Tuning a nanobody against a bacterial antibiotic biosynthesis monooxygenase

The target is a bacterial antibiotic biosynthesis monooxygenase: MKKMSITVSVSMQVSDFDEWKTMFDSRKSDREEAGINARAYRNVDEPNNACAIGTALSKEVFVSFFSQPVMQEALKNAGVLGPPEIKFLEEA

The starting binder is a 122-residue nanobody: EVQLVESGGRLVRTGGSLRLSCAASGFTVSTTMMGWFRQAPGKEREVVAAIAPKTGNTWHADSVKGRFTISRDNAKNTVYLQMNSLKPEDTAVYYCAAHIKDKTTGEYDVYWGQGTQVTVSS

Here is the predicted structure of the unmutated complex.
Amino acid sequence: MKKMSITVSVSMQVSDFDEWKTMFDSRKSDREEAGINARAYRNVDEPNNACAIGTALSKEVFVSFFSQPVMQEALKNAGVLGPPEIKFLEEA
Amino acid sequence: EVQLVESGGRLVRTGGSLRLSCAASGFTVSTTMMGWFRQAPGKEREVVAAIAPKTGNTWHADSVKGRFTISRDNAKNTVYLQMNSLKPEDTAVYYCAAHIKDKTTGEYDVYWGQGTQVTVSS
């Protein structure tokens, strides 16, 4: 079988990493319901730059999940400052 | 061993209907993100529909919304794609897909069936 999942990287500036991480962890089940499996990372040089990296079934499924009003409100409540930087990646 | 076996693809006239089946083994459909993809010759594979593991909530691509319906029968460990009001542009090989954590590597991966050909004639 051929691997066809998409890797997604979401970089966010956050007001407080620990508050962001708590919100991220609380939504694990919601992400998995959309076929999204992700881990959280902290930029060692910029501690309030949070990154989520994981896989999704497809780019389209991820975009559908990420653009939901409930998700956009969750980002705001987690202290995300400004628009996230999103990259869709494949293994080279 | 994960296996996905699609069936039901055939030649059908414009406006017709067709139901595709995907028999799954080696994992449980009701706890797995499942989807249908299609690939026409010379085109990139595209996602057509998906069904969420626990809730069974569905997603359909705009190009098929209102015409195609993904569903599942958990007792049979099978996923379906009901395709109505078929158009020539729906002609493609249709693939069943599952997004599963590989126990050996710990990484999530997409597992595919062999595909089933759907041809919609004018």

The site combines the target's N-terminus, a stretch around Glu33 to Asn37, and a segment from Thr55 to Glu60. Target Leu57 lies among the nanobody's Met33, Phe37, His99 and Val110. All three binding loops (CDR1, CDR2 and CDR3) take part, as does the framework. Numbering is sequential along each chain and follows no antibody scheme.

Every structure and outcome here is a computed prediction, and none comes from an experiment. Each candidate adds mutations to the running best, which at first is the starting nanobody.

1. H99Y and Y108F both alter CDR3. His99 hydrogen-bonds to target Thr55 and the Gly35 backbone, while Tyr108 rests against target Asn37. In terms of predicted binding, the pair makes the binder inferior to the running best. No reliable bound arrangement emerges, so the cause is unclear.

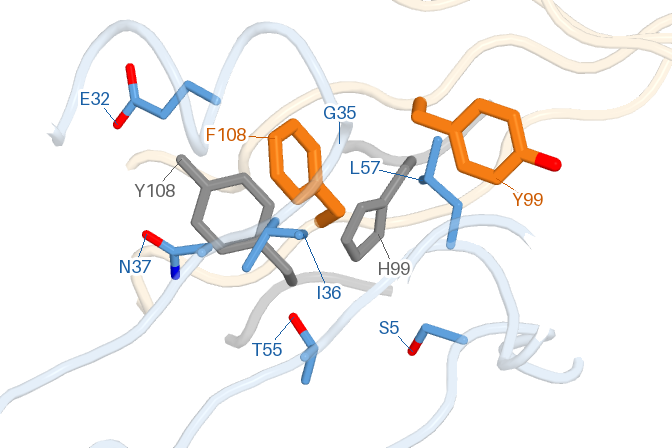
H99Y and Y108F near target Gly35, Asn37 and Thr55, with old side chains in gray, new ones in orange and target residues in blue. The close-ups each come from a single predicted structure, whose polar contacts are dashed; the text goes by what most predictions agree on, which may be fewer bonds.

2. A52H changes a CDR2 alanine that touches target Glu33, and V110H replaces a CDR3 valine lying against target Met4, Ser5 and Leu57. Against the running best, this variant loses heavily on predicted affinity. It cannot be placed with confidence. Histidine's ring may be too bulky for either spot.

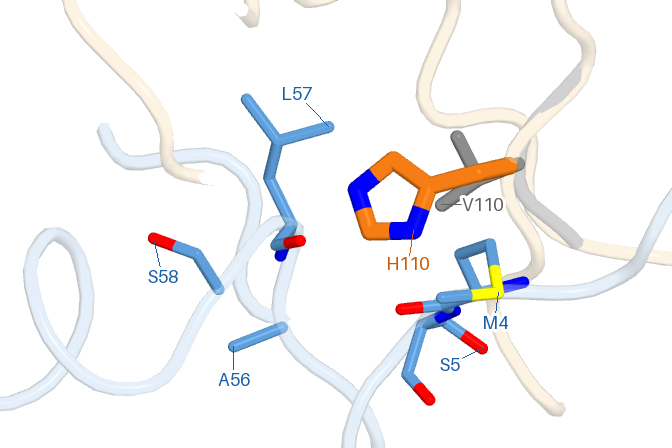
V110H laid onto the earlier design's pose, beside target Met4, Ser5 and Leu57.

3. K54R swaps a CDR2 lysine whose backbone hydrogen-bonds to target Glu33, and V110Q replaces the valine beside target Met4, Ser5 and Leu57. On this prediction, binding would be about the same, so neither is kept. Gln110 touches Ser5 and Leu57 and hydrogen-bonds to the Leu57 backbone, while Arg54 makes no lasting contact. A gain and a loss may be cancelling.

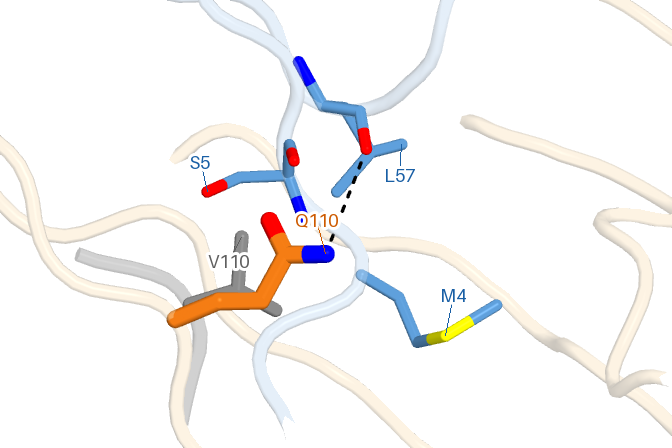
V110Q with target Met4, Ser5 and Leu57.

4. H99F replaces the histidine that bonds to target Gly35 and Thr55, and Y111M changes a CDR3 tyrosine with no consistent contact. The candidate is predicted to roughly preserve affinity, and the running best stays. Phe99 lies against target Gly35, Ile36 and Thr55 through Leu57, and Met111 reaches target Met1. The added packing may offset the missing hydrogen bonds and the lost packing of binder Thr55 on target Glu33.

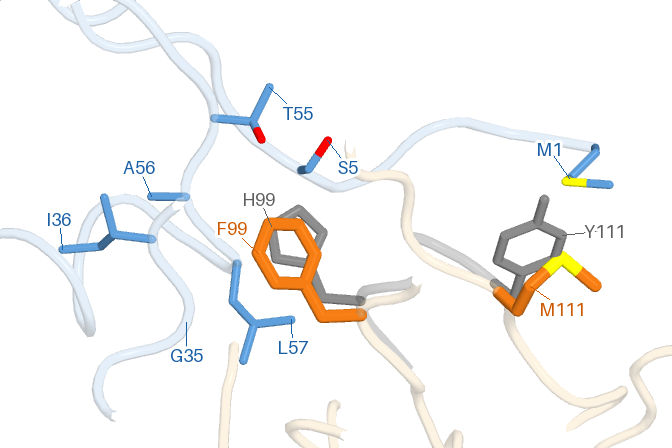
H99F and Y111M with target Met1, Gly35, Ile36, Thr55 and Leu57.

5. A50I and W59F sit in CDR2, where Ala50 grazes target Leu57 and Val61, and Trp59 leans on target Glu60. The expected effect is a much looser hold on the target. With no dependable pose to inspect, crowding by isoleucine and the loss of tryptophan's broad surface are both only possibilities.

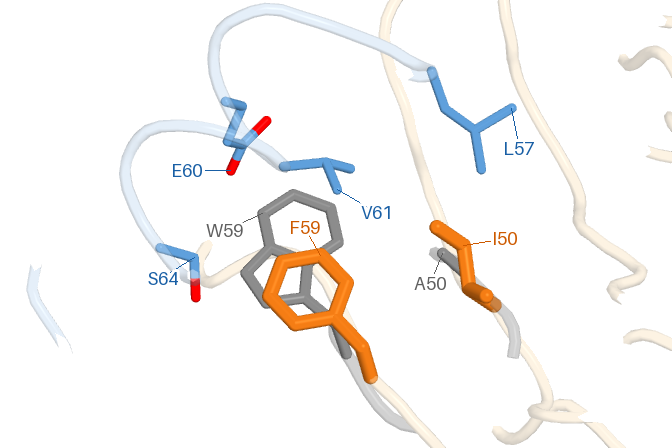
A50I and W59F with target Leu57, Glu60, Val61 and Ser64.

6. E107L and Y108G change neighbors in CDR3. Glu107 forms a salt bridge with target Lys3, and Tyr108 touches target Asn37. For predicted binding, this candidate is far superior, and it becomes the running best. Leu107 settles against target Ala38 and Arg39, and the Gly108 backbone hydrogen-bonds to target Ser5 and Thr55. Binder Lys101 picks up the Asn37 contact, while binder Trp112 leaves target Met4. Glycine's flexibility may let the loop lie closer to the target's strands as leucine adds nonpolar contact, but the two contributions cannot be separated.

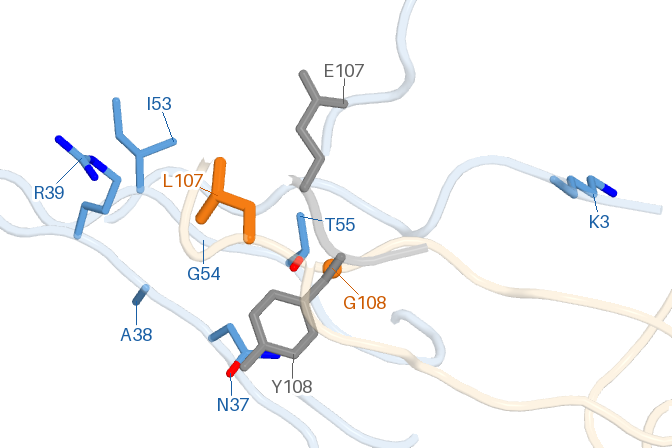
E107L and Y108G with target Lys3, Asn37, Ala38, Arg39 and Thr55.

7. G106P replaces a CDR3 glycine that brushes target Asn37 and Ala38, and L107F enlarges the leucine on target Ala38 and Arg39. Against the running best, the variant loses on computed affinity. Pro106 takes over leucine's partners and makes backbone hydrogen bonds to target Asn37 and Thr55, while Phe107 moves to target Thr7, Ile53 and Thr55. Binder Thr105 loses its backbone bond to Arg39. The loop seems to shift, perhaps at a cost the new contacts do not repay.

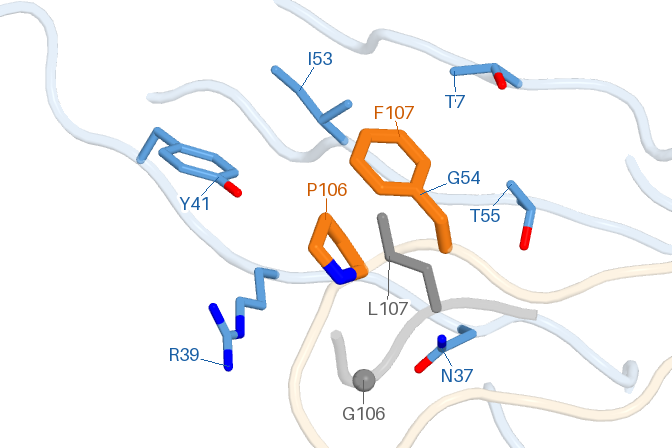
G106P and L107F with target Thr7, Asn37, Arg39, Ile53 and Thr55.

8. K54Y and V110F introduce aromatic rings. The Lys54 backbone bonds to target Glu33, while Val110 pairs its backbone with that of target Lys3 and touches target Ser5 and Leu57. On this prediction, binding would be much weaker. No trustworthy complex results, though a ring may overfill the space at position 110.

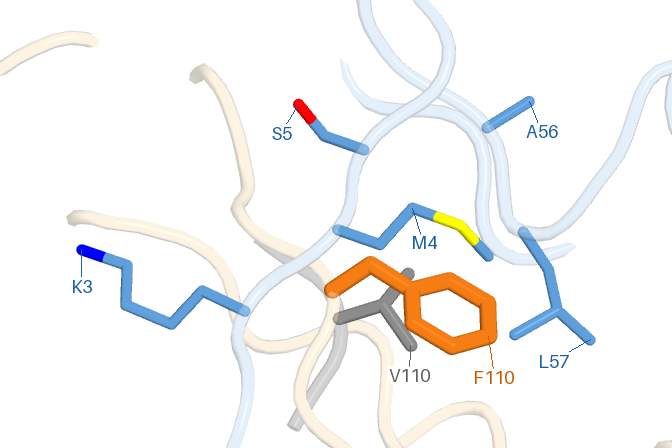
V110F with target Lys3, Met4, Ser5 and Leu57.

9. P53L removes a CDR2 proline resting on target Glu33, and L107P puts a proline where leucine meets target Ala38 and Arg39. Compared with the running best, the pair is predicted to reduce affinity sharply. The binder's placement is uncertain. Proline restricts the backbone, so removing or adding one could reshape either loop.

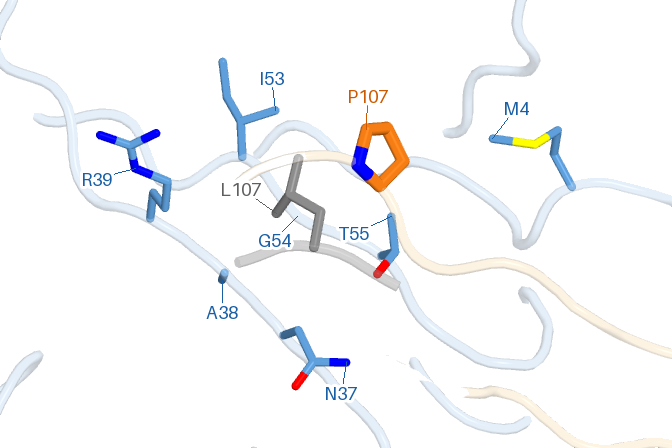
L107P with target Asn37, Ala38, Arg39 and Thr55.

10. P53A trims the proline beside target Glu33, and D109S replaces a CDR3 aspartate that forms a salt bridge with target Lys2. The modelled hold on the target becomes far looser. Ala53 only skims target Glu32 and Glu33, and Ser109 touches Lys2 without the charge pairing. Losing that pairing, proline's rigidity or its packing could be responsible.

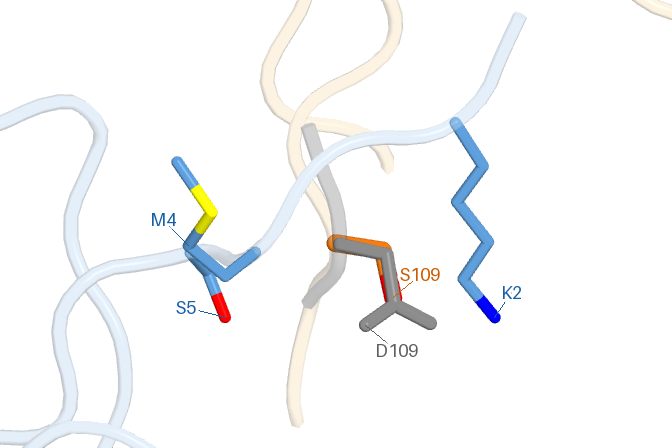
D109S with target Lys2, Met4 and Ser5.

11. G35A and A52V enlarge two small binder residues: Gly35 in CDR1, which scarcely reaches target Leu57, and Ala52, which touches target Glu33. In predicted binding, the result is far inferior to the running best. Ala35 now contacts Leu57 and Val52 still meets Glu33, but Glu33 loses its bond to binder Lys54 and its packing with binder Thr55. The extra bulk may push CDR2 out of position.

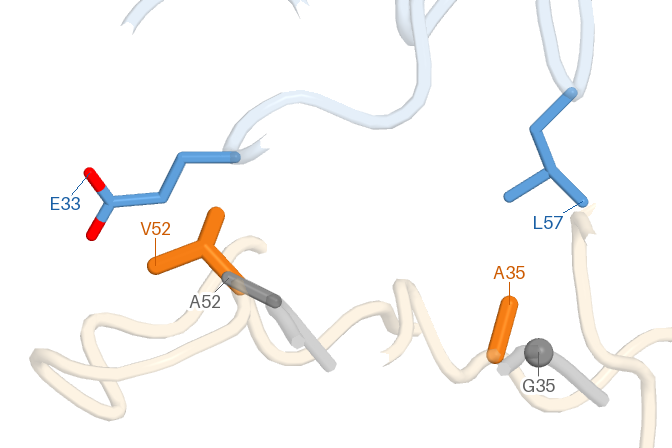
G35A and A52V with target Glu33 and Leu57.

12. M34L in CDR1 and A97L in CDR3 change residues that only graze target Leu57. This variant loses by a wide margin on predicted affinity. Leu34 has no stable contact. Leu97 reaches Leu57, but binder Phe37 loses it, and binder Val47 parts from target Glu60. The larger side chain may wedge the framework away, despite new contacts elsewhere with target Met4 and Glu33.

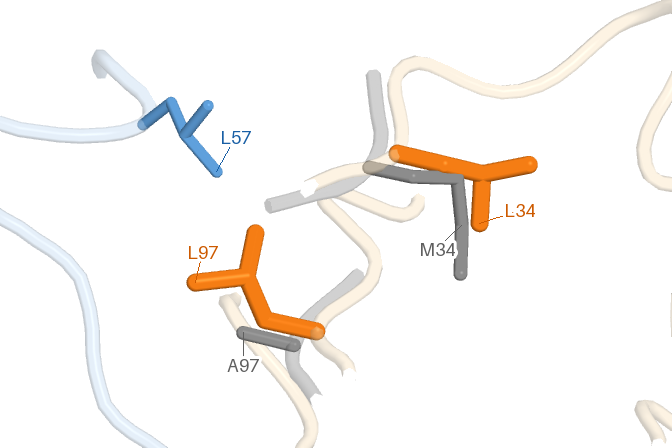
M34L and A97L with target Leu57.

13. K54H and T105I alter residues whose backbones hydrogen-bond to target Glu33 and Arg39, respectively. On this prediction, the mutations would make binding weaker. Ile105 keeps its bond, but His54 has no persistent contact, and binder Thr55 also loses its backbone bond to Glu33. A loosened CDR2 is a plausible cause.

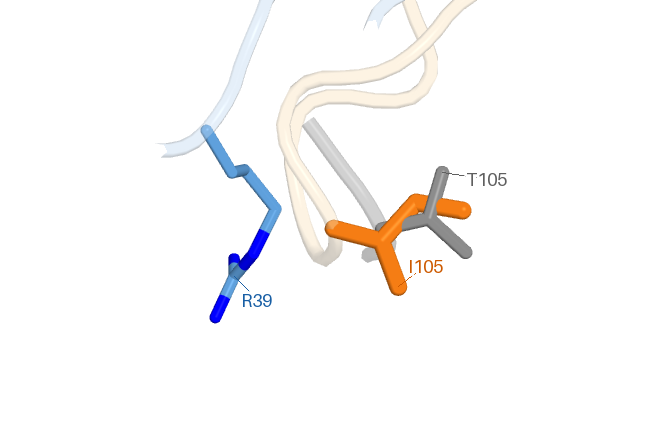
T105I with target Arg39.

14. L107H replaces the leucine on target Ala38 and Arg39, and G108N adds a side chain where the backbone bonds to target Ser5 and Thr55. The candidate is predicted to reduce affinity greatly, and no convincing pose is found. The loop may need glycine's freedom, a less polar residue at 107, or both.

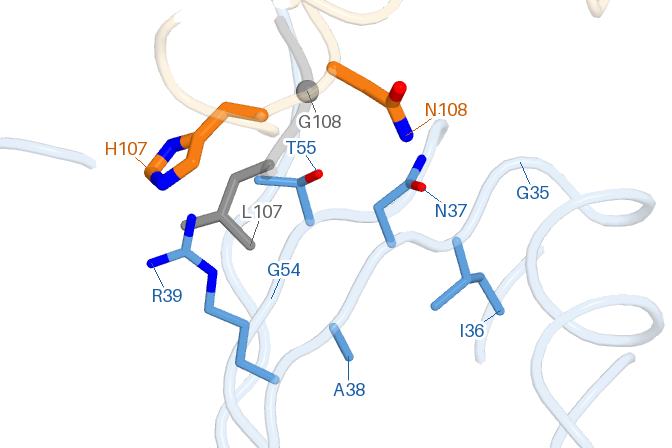
L107H and G108N with target Asn37, Ala38, Arg39 and Thr55.

15. K54S shortens the lysine bonded through its backbone to target Glu33, and L107W enlarges the leucine on target Ala38 and Arg39. The expected hold is neither clearly tighter nor looser, so the running best stands. Ser54 retains the backbone bond, and Trp107 spreads across target Arg39 and Ile53 through Thr55. That bond apparently does not require lysine, and this strand surface seems able to take a large ring.

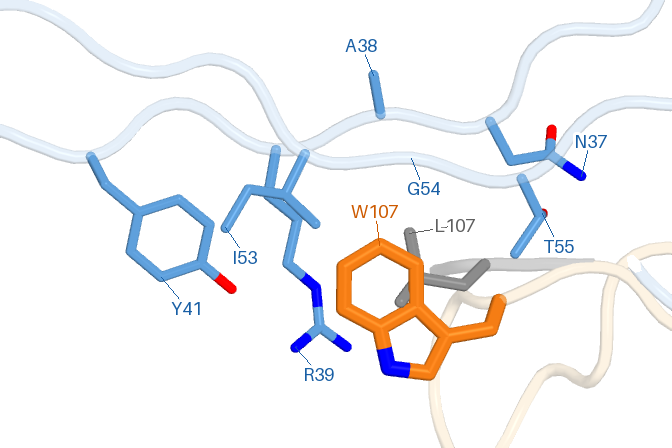
L107W with target Arg39, Ile53, Gly54 and Thr55.

16. T55S trims the binder threonine that packs against and hydrogen-bonds to target Glu33. V110Q replaces the valine that touches target Ser5 and Leu57 and shares a backbone bond with target Lys3. In terms of predicted binding, this candidate is superior, and it becomes the running best. Gln110 contacts target Met4, Ser5 and Leu57 and bonds to the Leu57 backbone, while binder Met33 gains target Val61. Ser55 hardly meets Glu33, binder Ala52 and Lys54 lose their contacts with it, and binder His99 loses its bond to target Gly35. Glutamine's flexible, hydrogen-bonding side chain may outweigh these losses, but V110Q only tied in candidate 3, so its surroundings probably matter.

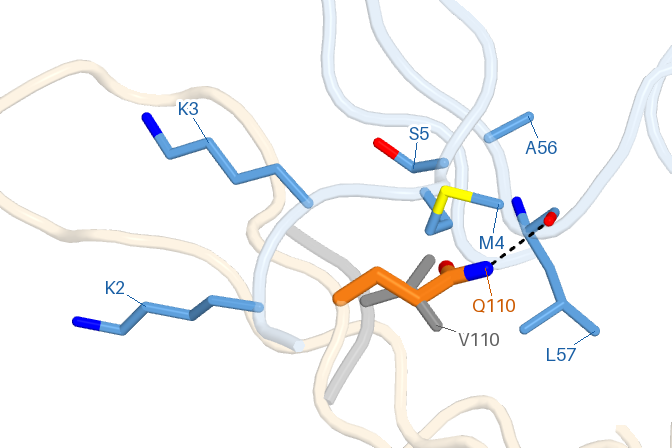
V110Q with target Lys3, Met4, Ser5 and Leu57.

17. A97K lengthens the alanine that grazes target Leu57. K101R changes a CDR3 lysine that forms a salt bridge with target Glu32, touches target Asn37 and sits near the like-charged target Lys28. Against the running best, the variant loses heavily on predicted affinity. Lys97 contacts Leu57 and bonds to its backbone, while binder Gln110 switches to the backbone of target Ala56. Arg101 lacks the salt bridge but remains near Lys28. Binder Met33 loses target Val61, though binder His99 regains target Gly35. Competition for Leu57 and poorer charge pairing may both contribute.

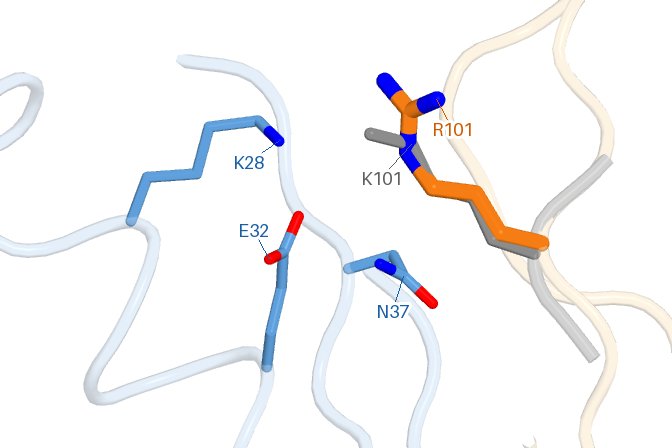
K101R with target Lys28, Glu32 and Asn37.

The overall best is candidate 16, carrying T55S, E107L, Y108G and V110Q. It is predicted to bind far better than the starting nanobody, and its interface is modelled with confidence.

Its sequence is: EVQLVESGGRLVRTGGSLRLSCAASGFTVSTTMMGWFRQAPGKEREVVAAIAPKSGNTWHADSVKGRFTISRDNAKNTVYLQMNSLKPEDTAVYYCAAHIKDKTTGLGDQYWGQGTQVTVSS

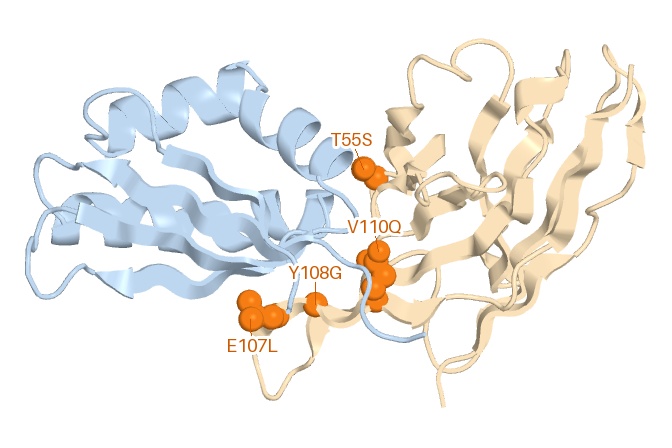
The final complex, with the target in pale blue, the binder in pale orange and side chains that differ from the start as orange spheres.

The predictions favor a binder that surrounds target Leu57 with Met33, Phe37, His99 and Gln110, while Val47 and Trp59 cover target Glu60 and Trp112 meets target Met4. At binder position 110, glutamine offers both packing and a hydrogen bond to the target's backbone. At 99, phenylalanine appears to be a tolerable alternative to histidine.

They also favor a CDR3 that bonds through its own backbone to the target's strands, with Thr105 reaching target Arg39 and Gly108 reaching target Thr55. The largest predicted gain pairs that glycine with a hydrophobic leucine at 107, where tryptophan also seems acceptable. Binder Pro53 against target Glu33, Lys101 opposite target Glu32, and Asp109 all look worth keeping.

The predictions mainly disfavor added bulk at the binder's small positions 35, 50, 52 and 97, rings at 110, proline or histidine at 107, and asparagine at 108. These mutations all come in pairs, so blame for any one is tentative. Still, in several candidates a larger side chain gains a contact while its neighbors lose theirs, so judge each mutation by its effect on the whole interface.